# Designing a nanobody against a TscA-family antitoxin

The target is a TscA-family antitoxin from a type II toxin-antitoxin system of Mammaliicoccus.

Target sequence: MNGEERVILTEVVEILEAVVEDKRETYTLVTEFNGDKTFLKVDREKQLESSIEWAINHIEGNIDLGIKK

Starting nanobody, numbered sequentially along the chain: QVQLQESGGGLVQAGGSLRLSCAASGSVGEILLSDWDRQAPGKQRELVATIYSDGSTDYADSVKGRFTISRDNAKNTVYLQMNSLKPEDTAVYYCNALIKRAKGFSLDYWGQGTQVTVSS

Predicted starting complex, target first:
Amino acid sequence: MNGEERVILTEVVEILEAVVEDKRETYTLVTEFNGDKTFLKVDREKQLESSIEWAINHIEGNIDLGIKK
Amino acid sequence: QVQLQESGGGLVQAGGSLRLSCAASGSVGEILLSDWDRQAPGKQRELVATIYSDGSTDYADSVKGRFTISRDNAKNTVYLQMNSLKPEDTAVYYCNALIKRAKGFSLDYWGQGTQVTVSS
């Protein structure tokens, strides 16, 4: 594993650990479209789902795993 | 790991001023949105002021013209300047910030609060 891959995976682990430990009922998500930001209050299920999707996309976007579905 | 730390609270006489600070530390990216809330004994938590990443602000009617929210992005710090303080402003003040942690990902954080007491 090269140094760039190690940085990406370390970032994913640190963020997912923070998400798991921050047990609340309400979170704020942000989305951006054409420079406009939208802020949404979401429950924990949506926060976890969003975090998992982000982690998958971050790994696949920066590390060539060769995974196809 | 991001932590928010409030400071600047204390005891002040009515008509006085205080400046609260909310400093973000750790792996801090851009602050996208930040709030100051307050809670007085026996009352519900109240939103006091909001600042957005574009610099726009909103205030509760009870503090308009007396309080100013601002930020210093280079220091990852949000401020609440409180002027013309009244005994009714006595409360624990909390900061909240939505902070960019990575490309496409943000988390919101809360501080533990700072006491403001306004005596007549």
């Amino acid at each position: 594993m090269n140094g760039e891959e190690r940085v990406i995976l370390t970032e994913v682990v640190e963020i997912l650990e923070a998400v798991v430990e921050d047990k609340r009922e309400t979170y704020t998500l942000v989305t951006e479209f054409n420079g406009d930001k939208t802020f949404l209050k979401v429950d924990r299920e949506k926060q976890l789902e969003s975090s998992i999707e982000w982690a998958i996309n971050h790994i696949e976007g920066n590390i060539d795993l060769g995974i196809k579905k | 790991q991001v932590q928010l730390q409030e400071s600047g609270g204390g005891l002040v006489q009515a008509g006085g001023s205080l400046r609260l600070s909310c400093a973000a530390s750790g792996s801090v990216g851009e602050i996208l949105l930040s709030d100051w809330d307050r809670q007085a004994p026996g009352k519900q938590r109240e939103l006091v002021a909001t600042i957005y990443s574009d610099g726009s602000t909103d205030y509760a009617d009870s503090v308009k013209g007396r309080f100013t929210i601002s930020r210093d992005n280079a220091k990852n710090t949000v401020y609440l300047q409180m002027n013309s303080l009244k005994p009714e402003d006595t409360a624990v003040y909390y900061c909240n910030a939505l902070i960019k942690r990575a490309k496409g990902f943000s988390l919101d954080y809360w501080g533990q609060g700072t006491q403001v007491t306004v005596s007549s």

All structures here are computer models, and the binding effects are predicted from them rather than measured.

## The three CDR loops

Q: In trial 1, if you tried D54S and R101K together in the binder, what would you anticipate for binding?

A: Essentially no predicted change, so the starting design remains the running best. Position 54 in CDR2 has no consistent contact with the target as either Asp or Ser. In CDR3, Lys101 rests against the target's Ile15 just as Arg101 does. Both are long and positively charged, which probably makes the swap easy to accommodate.

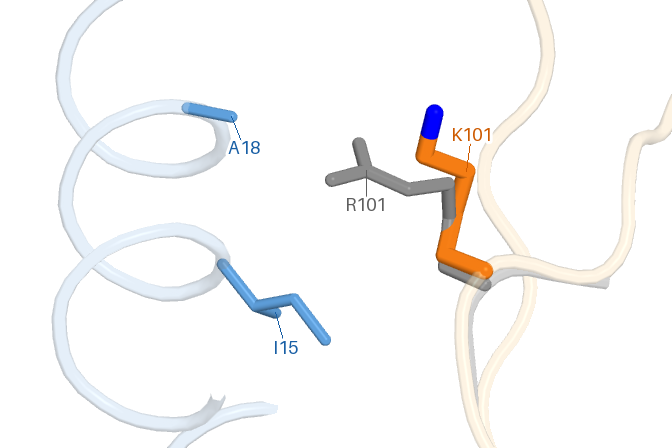
R101K near the target's Ile15 and Ala18, with the old side chain in gray, the new one in orange and target residues in blue. Each close-up shows one of several predicted models, with close polar atoms joined by dashes; the text goes by what most predictions agree on, which may be fewer bonds.

Q: Trial 2 combines L33R and D108E. Would you label it a gain, a loss or neutral for binding?

A: A predicted gain, and both mutations enter the running best. In CDR1, Arg33 keeps leucine's contact with the target's Phe39 and adds a hydrogen bond to its Thr28. In CDR3, Asp108 lies against the target's Tyr27 and Thr28, with a salt bridge and a backbone hydrogen bond to Arg24. The longer Glu108 retains the salt bridge and trades the rest for hydrogen bonds to Thr28's side chain and backbone. These polar links may help, but this trial cannot divide the credit between the mutations.

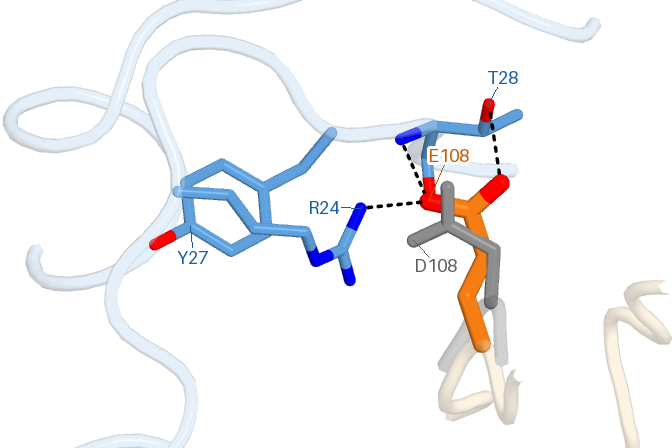
D108E with the target's Arg24, Tyr27 and Thr28.

Q: Does binding survive L32R and A102E intact in trial 3?

A: No, it is predicted to weaken sharply, and neither mutation is kept. Beforehand, Leu32 in CDR1 grazes the target's Val30, Lys37 and Phe39, while Ala102 in CDR3 sits against its Trp54. The variant cannot be placed reliably on the target. Arginine near Lys37 could be repelled, and glutamate could be too large and polar beside Trp54, but either mutation might be responsible.

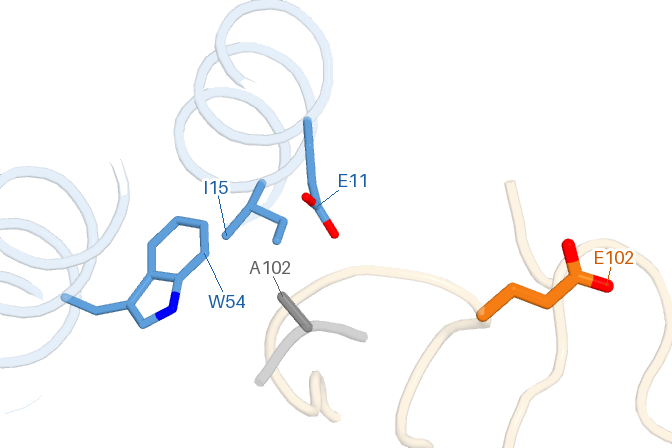
A102E laid onto the earlier design's pose, with the target's Glu11, Ile15 and Trp54.

## Around the target's Phe39

Q: My colleague thinks that trial 4, L32Y, binds more poorly than the running best. Is that true?

A: No, predicted binding is comparable, and Leu32 stays. The larger tyrosine turns leucine's glancing contacts with the target's Val30, Lys37 and Phe39 into close ones. There seems to be room for a ring here, though filling it brings no evident benefit.

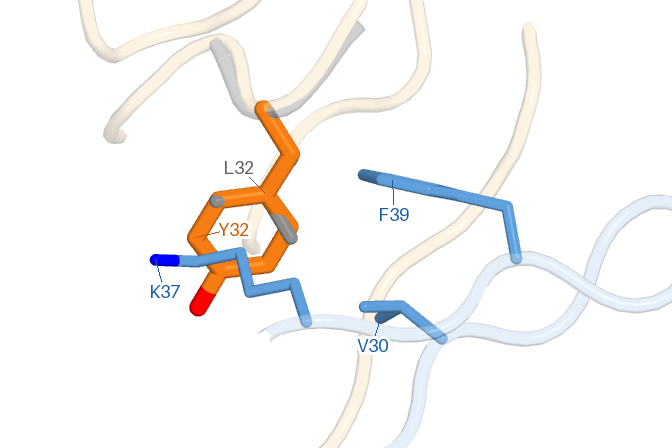
L32Y beside the target's Val30, Lys37 and Phe39.

Q: How does trial 5, Y52F, bind compared with the running best?

A: About as well, according to the prediction, and Tyr52 is retained. This CDR2 residue leans on the target's Phe39 as either tyrosine or phenylalanine. The ring appears to supply the contact, with little contribution from the hydroxyl.

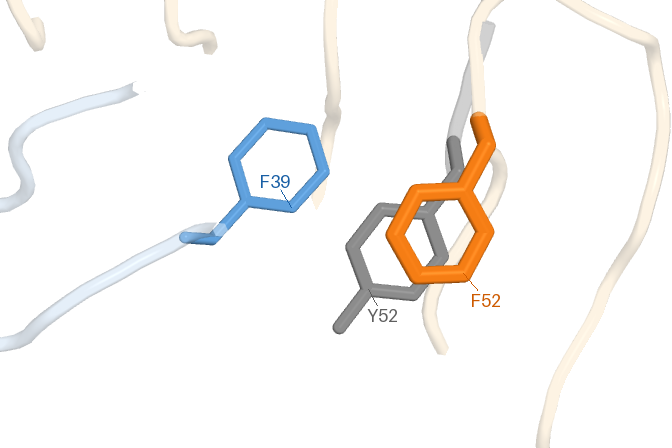
Y52F next to the target's Phe39.

## CDR3 and CDR1 along the target's strands

Q: Does E108N, in trial 6, cost us anything in binding?

A: Yes, the predicted loss is large, so Glu108 stays. The glutamate forms a salt bridge with the target's Arg24 and hydrogen bonds with its Thr28. With asparagine, the model finds no dependable binding arrangement. Asparagine can still form hydrogen bonds, but it is shorter and uncharged, which suggests that reach, negative charge or both matter here.

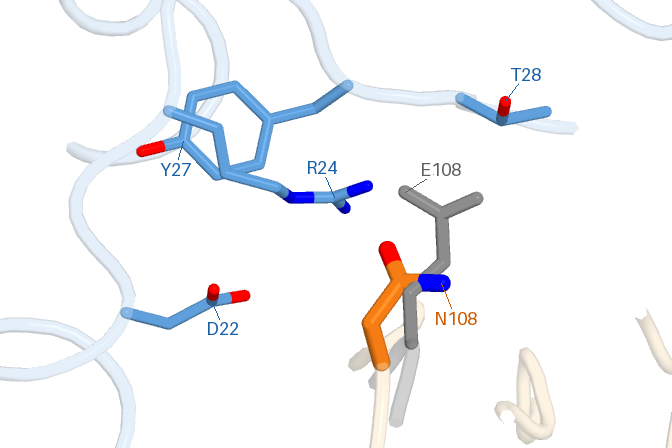
E108N with the target's Asp22, Arg24, Tyr27 and Thr28.

Q: What would you expect for binding if you tried S106W, as in trial 7?

A: A predicted improvement, and Trp106 joins the running best. Ser106 in CDR3 only brushes the target's Val30, whereas tryptophan lies against both Val30 and Lys37. A broad ring suits valine and the hydrocarbon stem of lysine. The binder's Leu32 also settles against the target's Lys37 and Phe39. The extra packing apparently outweighs any penalty from the binder's Arg33 now lying near the target's similarly charged Lys41.

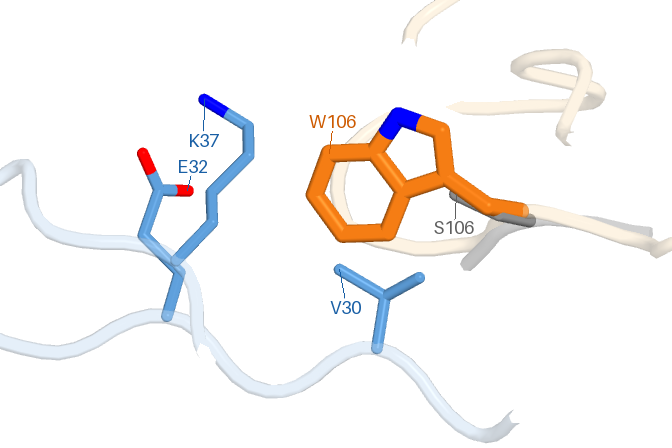
S106W with the target's Val30, Glu32 and Lys37.

Q: Is R33Y, in trial 8, a gain, a loss or neutral for binding?

A: A predicted loss, so Arg33 stays. Tyrosine keeps the contact with the target's Phe39, removes the positive charge near its Lys41 and hydrogen bonds to its Thr28. Elsewhere, however, the binder's Leu98 loses touch with Thr28, and Glu108 loses its hydrogen bond to that residue's backbone. The local gains may come at the expense of CDR3's fit.

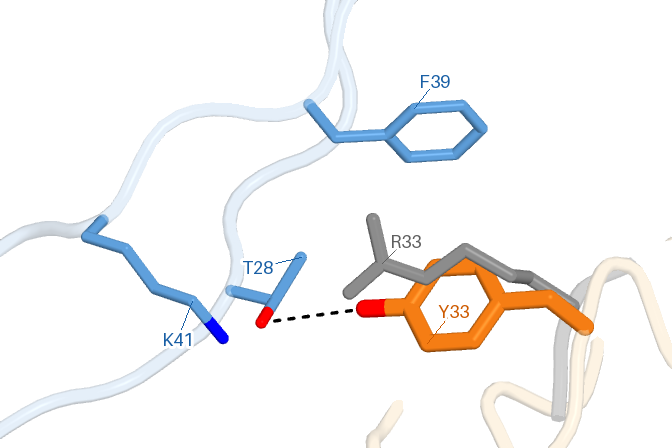
R33Y near the target's Thr28, Phe39 and Lys41.

Q: Does binding come through L98I intact in trial 9?

A: Yes, and it is predicted to improve, so Ile98 is carried forward. Leu98 in CDR3 touches the target's Thr28, Val30 and Phe39, while isoleucine touches only Thr28 and Phe39. The contacts alone do not explain the gain. Isoleucine is similarly hydrophobic but branches closer to the backbone, and that shape may fit better.

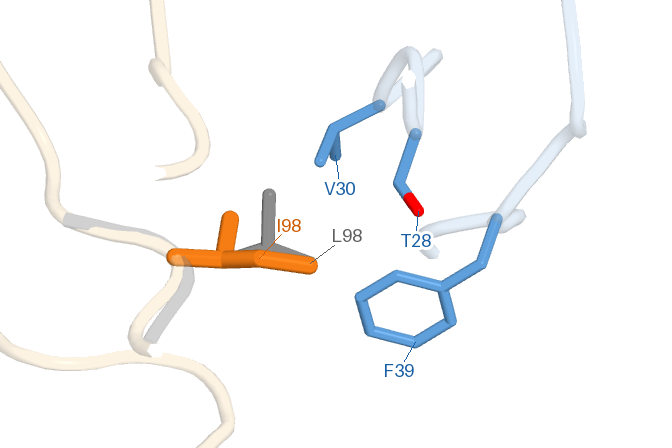
L98I with the target's Thr28, Val30 and Phe39.

Q: Is my colleague right that E108D, in trial 10, binds more poorly than the running best?

A: Yes, that is the prediction, and Glu108 is kept. In the running best, it now forms salt bridges with the target's Arg24 and Lys41. Aspartate holds on to Arg24 and the backbone of Thr28, but loses Lys41 and the hydrogen bond to Thr28's side chain. It also sits near the target's negative Asp22. Since the charge is unchanged, glutamate's extra reach seems to be the advantage.

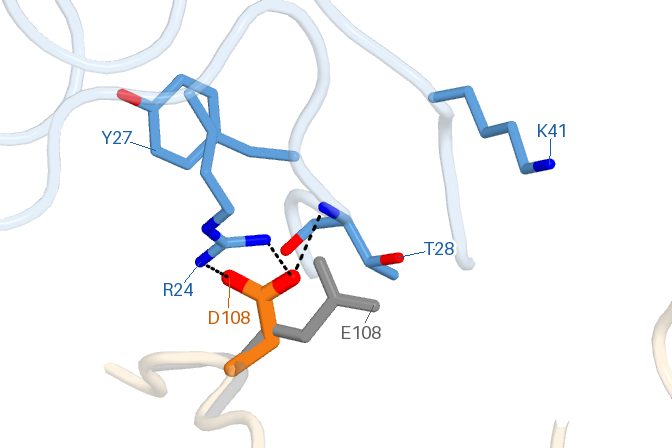
E108D among the target's Arg24, Tyr27, Thr28 and Lys41.

Q: How does R33L, in trial 11, compare with the running best in binding?

A: It is predicted to bind more weakly, so Arg33 stays. Both side chains touch the target's Phe39. With leucine, the binder's Ile98 picks up the target's Val30, but its Tyr52 comes away from Phe39. Arginine may help by keeping neighboring residues well placed. This reversal also supports a role for L33R in the predicted gain of trial 2.

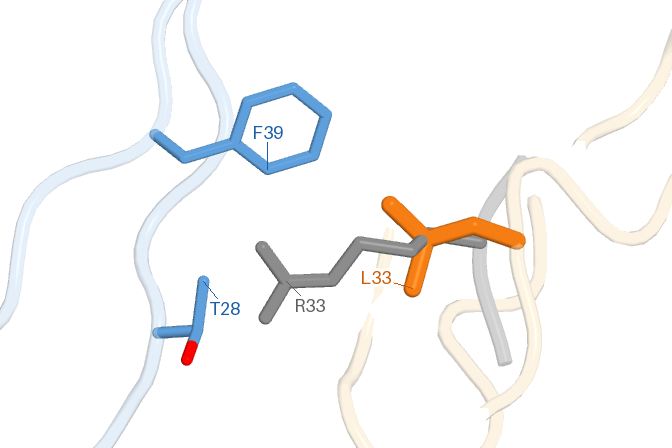
R33L beside the target's Thr28 and Phe39.

Q: Is there any cost to binding from I98H in trial 12?

A: Yes, a large predicted one, and Ile98 remains. Histidine keeps the contacts with the target's Thr28 and Phe39, adds Val30, and hydrogen bonds to Thr28's backbone. Yet the binder's Tyr52 loses the target's Phe39, Lys103 loses its backbone hydrogen bond to Trp54, and Phe105 loses Val19. A flat, polar ring here seems to shift the binder enough to loosen other parts of the interface.

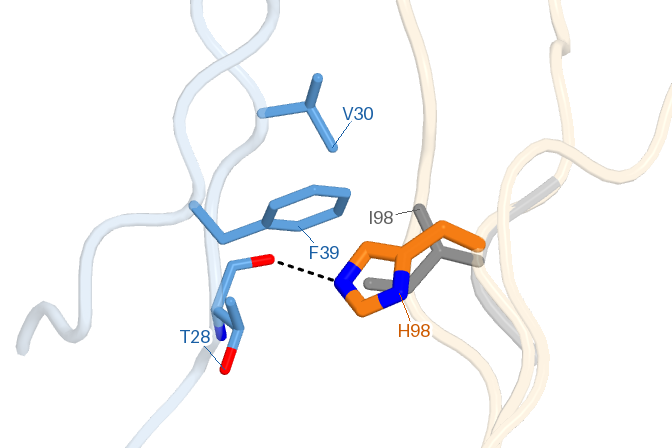
I98H with the target's Thr28, Val30 and Phe39.

## The helical patch and the neighboring strands

Q: If you tried F105Y together with E108Y, as in trial 13, what would you anticipate for binding?

A: A steep predicted decline, and both mutations are dropped. Phe105 in CDR3 nestles among the target's helical residues Ile15, Val19, Ser51 and Trp54, while Glu108 engages its Arg24, Thr28 and Lys41. The variant has no trustworthy modelled position. Losing the charge at 108 could be enough, judging by E108N, so the effect of a hydroxyl at 105 remains unknown.

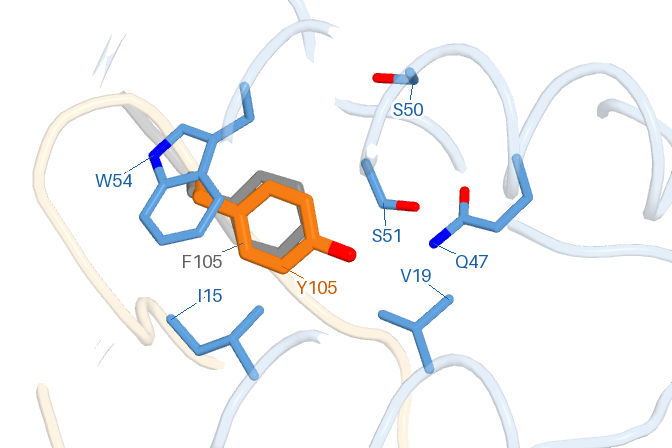
F105Y among the target's Ile15, Val19, Gln47, Ser50, Ser51 and Trp54.

Q: Would you call R33M, in trial 14, a gain, a loss or neutral for binding?

A: A predicted loss, leaving Arg33 in place. Methionine is long and flexible like arginine, and it also touches the target's Phe39. As with leucine, though, the binder's Ile98 gains the target's Val30 while Tyr52 loses Phe39. A flexible chain without arginine's charged tip appears to be insufficient.

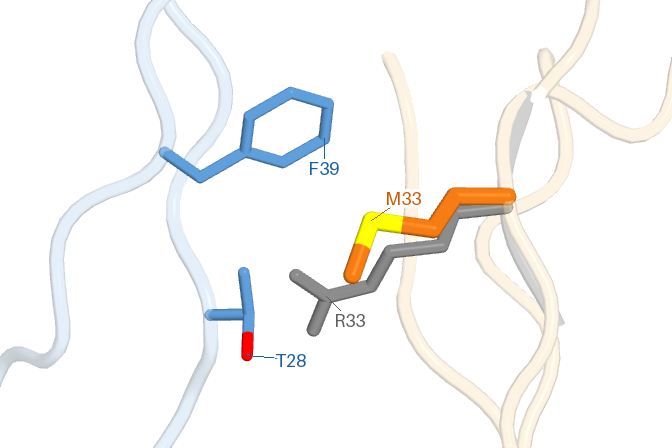
R33M near the target's Thr28 and Phe39.

Q: Trial 15 makes R33Y again, now with Ile98 in the binder. Does binding survive intact?

A: No, it is predicted to weaken, and Arg33 stays. Arginine touches the target's Phe39, but this time tyrosine makes no lasting contact with the target. Again the binder's Ile98 gains Val30 and Tyr52 loses Phe39. Every replacement tried for Arg33 disturbs other binder residues, so its value may be indirect.

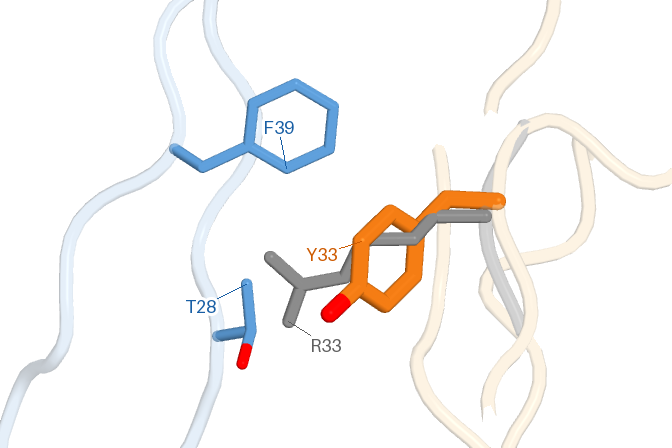
R33Y with the target's Thr28 and Phe39.

Q: My colleague expects W106S, in trial 16, to bind more poorly than the running best. Do you agree?

A: Yes, the prediction agrees too, and Trp106 is retained. Tryptophan now spans the target's Val30, Glu32 and Lys37, whereas serine reaches only Val30. Together with trial 7, this suggests that covering this stretch of the strands is worthwhile.

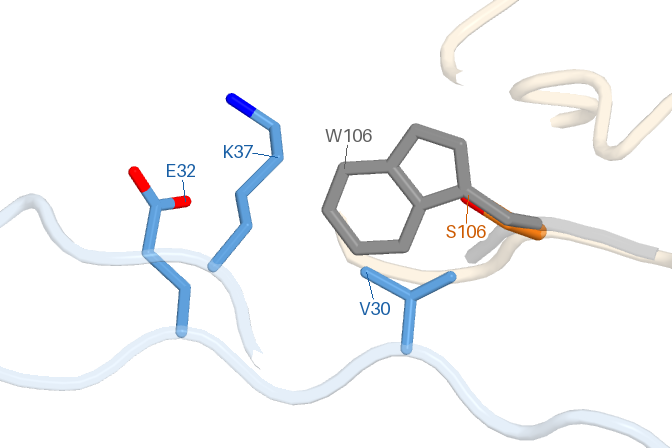
W106S beside the target's Val30, Glu32 and Lys37.

Q: How does trial 17, combining A102P and L107A, bind compared with the running best?

A: Far more weakly, the model predicts, so neither mutation is kept. In CDR3, Ala102 touches the target's Glu11 and Trp54, and Leu107 touches its Val19. No convincing placement emerges for the variant. Proline may distort the loop, and alanine at 107 removes hydrophobic bulk, but their effects cannot be separated.

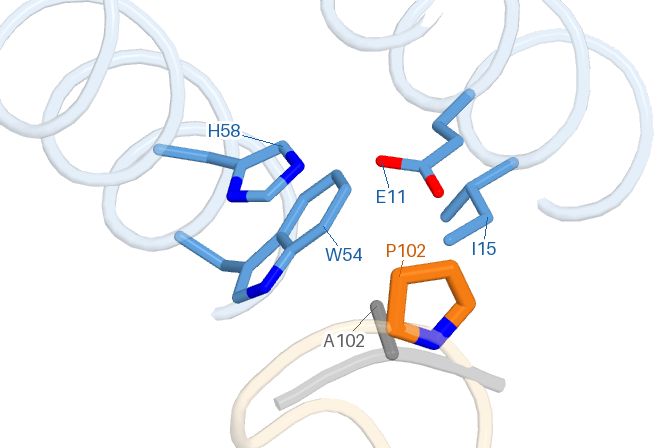
A102P near the target's Glu11, Ile15, Trp54 and His58.

## What this target wants from a binder

The best design overall comes from trial 9 and carries L33R, L98I, S106W and D108E. Its interface is modelled with confidence, and it is predicted to bind far better than the starting nanobody.

Its sequence is: QVQLQESGGGLVQAGGSLRLSCAASGSVGEILRSDWDRQAPGKQRELVATIYSDGSTDYADSVKGRFTISRDNAKNTVYLQMNSLKPEDTAVYYCNAIIKRAKGFWLEYWGQGTQVTVSS

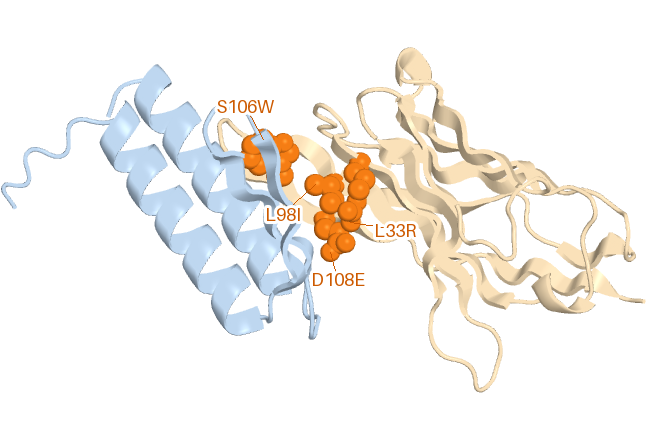
The whole final complex, with the target in pale blue, the binder in pale orange and side chains that differ from the start as orange spheres.

Along the target's strands, the predictions favor glutamate at binder position 108, reaching Arg24, Thr28 and Lys41. They favor tryptophan at 106 to cover Val30, Glu32 and Lys37, isoleucine at 98 against Thr28 and Phe39, and arginine at 33 beside Phe39. Leucine or tyrosine serves at 32, and either tyrosine or phenylalanine at 52.

On the target's helices, the model places the binder's Phe105 in a largely hydrophobic patch, supported by Arg101, Ala102, Leu107 and the backbone of Lys103. The binder's framework Trp110 rests against the target's Arg24. None of these was mutated alone, so their individual requirements are less certain.

The predictions argue against shortening or neutralizing Glu108, shrinking Trp106, putting histidine at 98, or replacing Arg33 with leucine, methionine or tyrosine. They also disfavor the pairs L32R with A102E, F105Y with E108Y, and A102P with L107A. Above all, they favor side chains that fit without dislodging contacts elsewhere in the interface.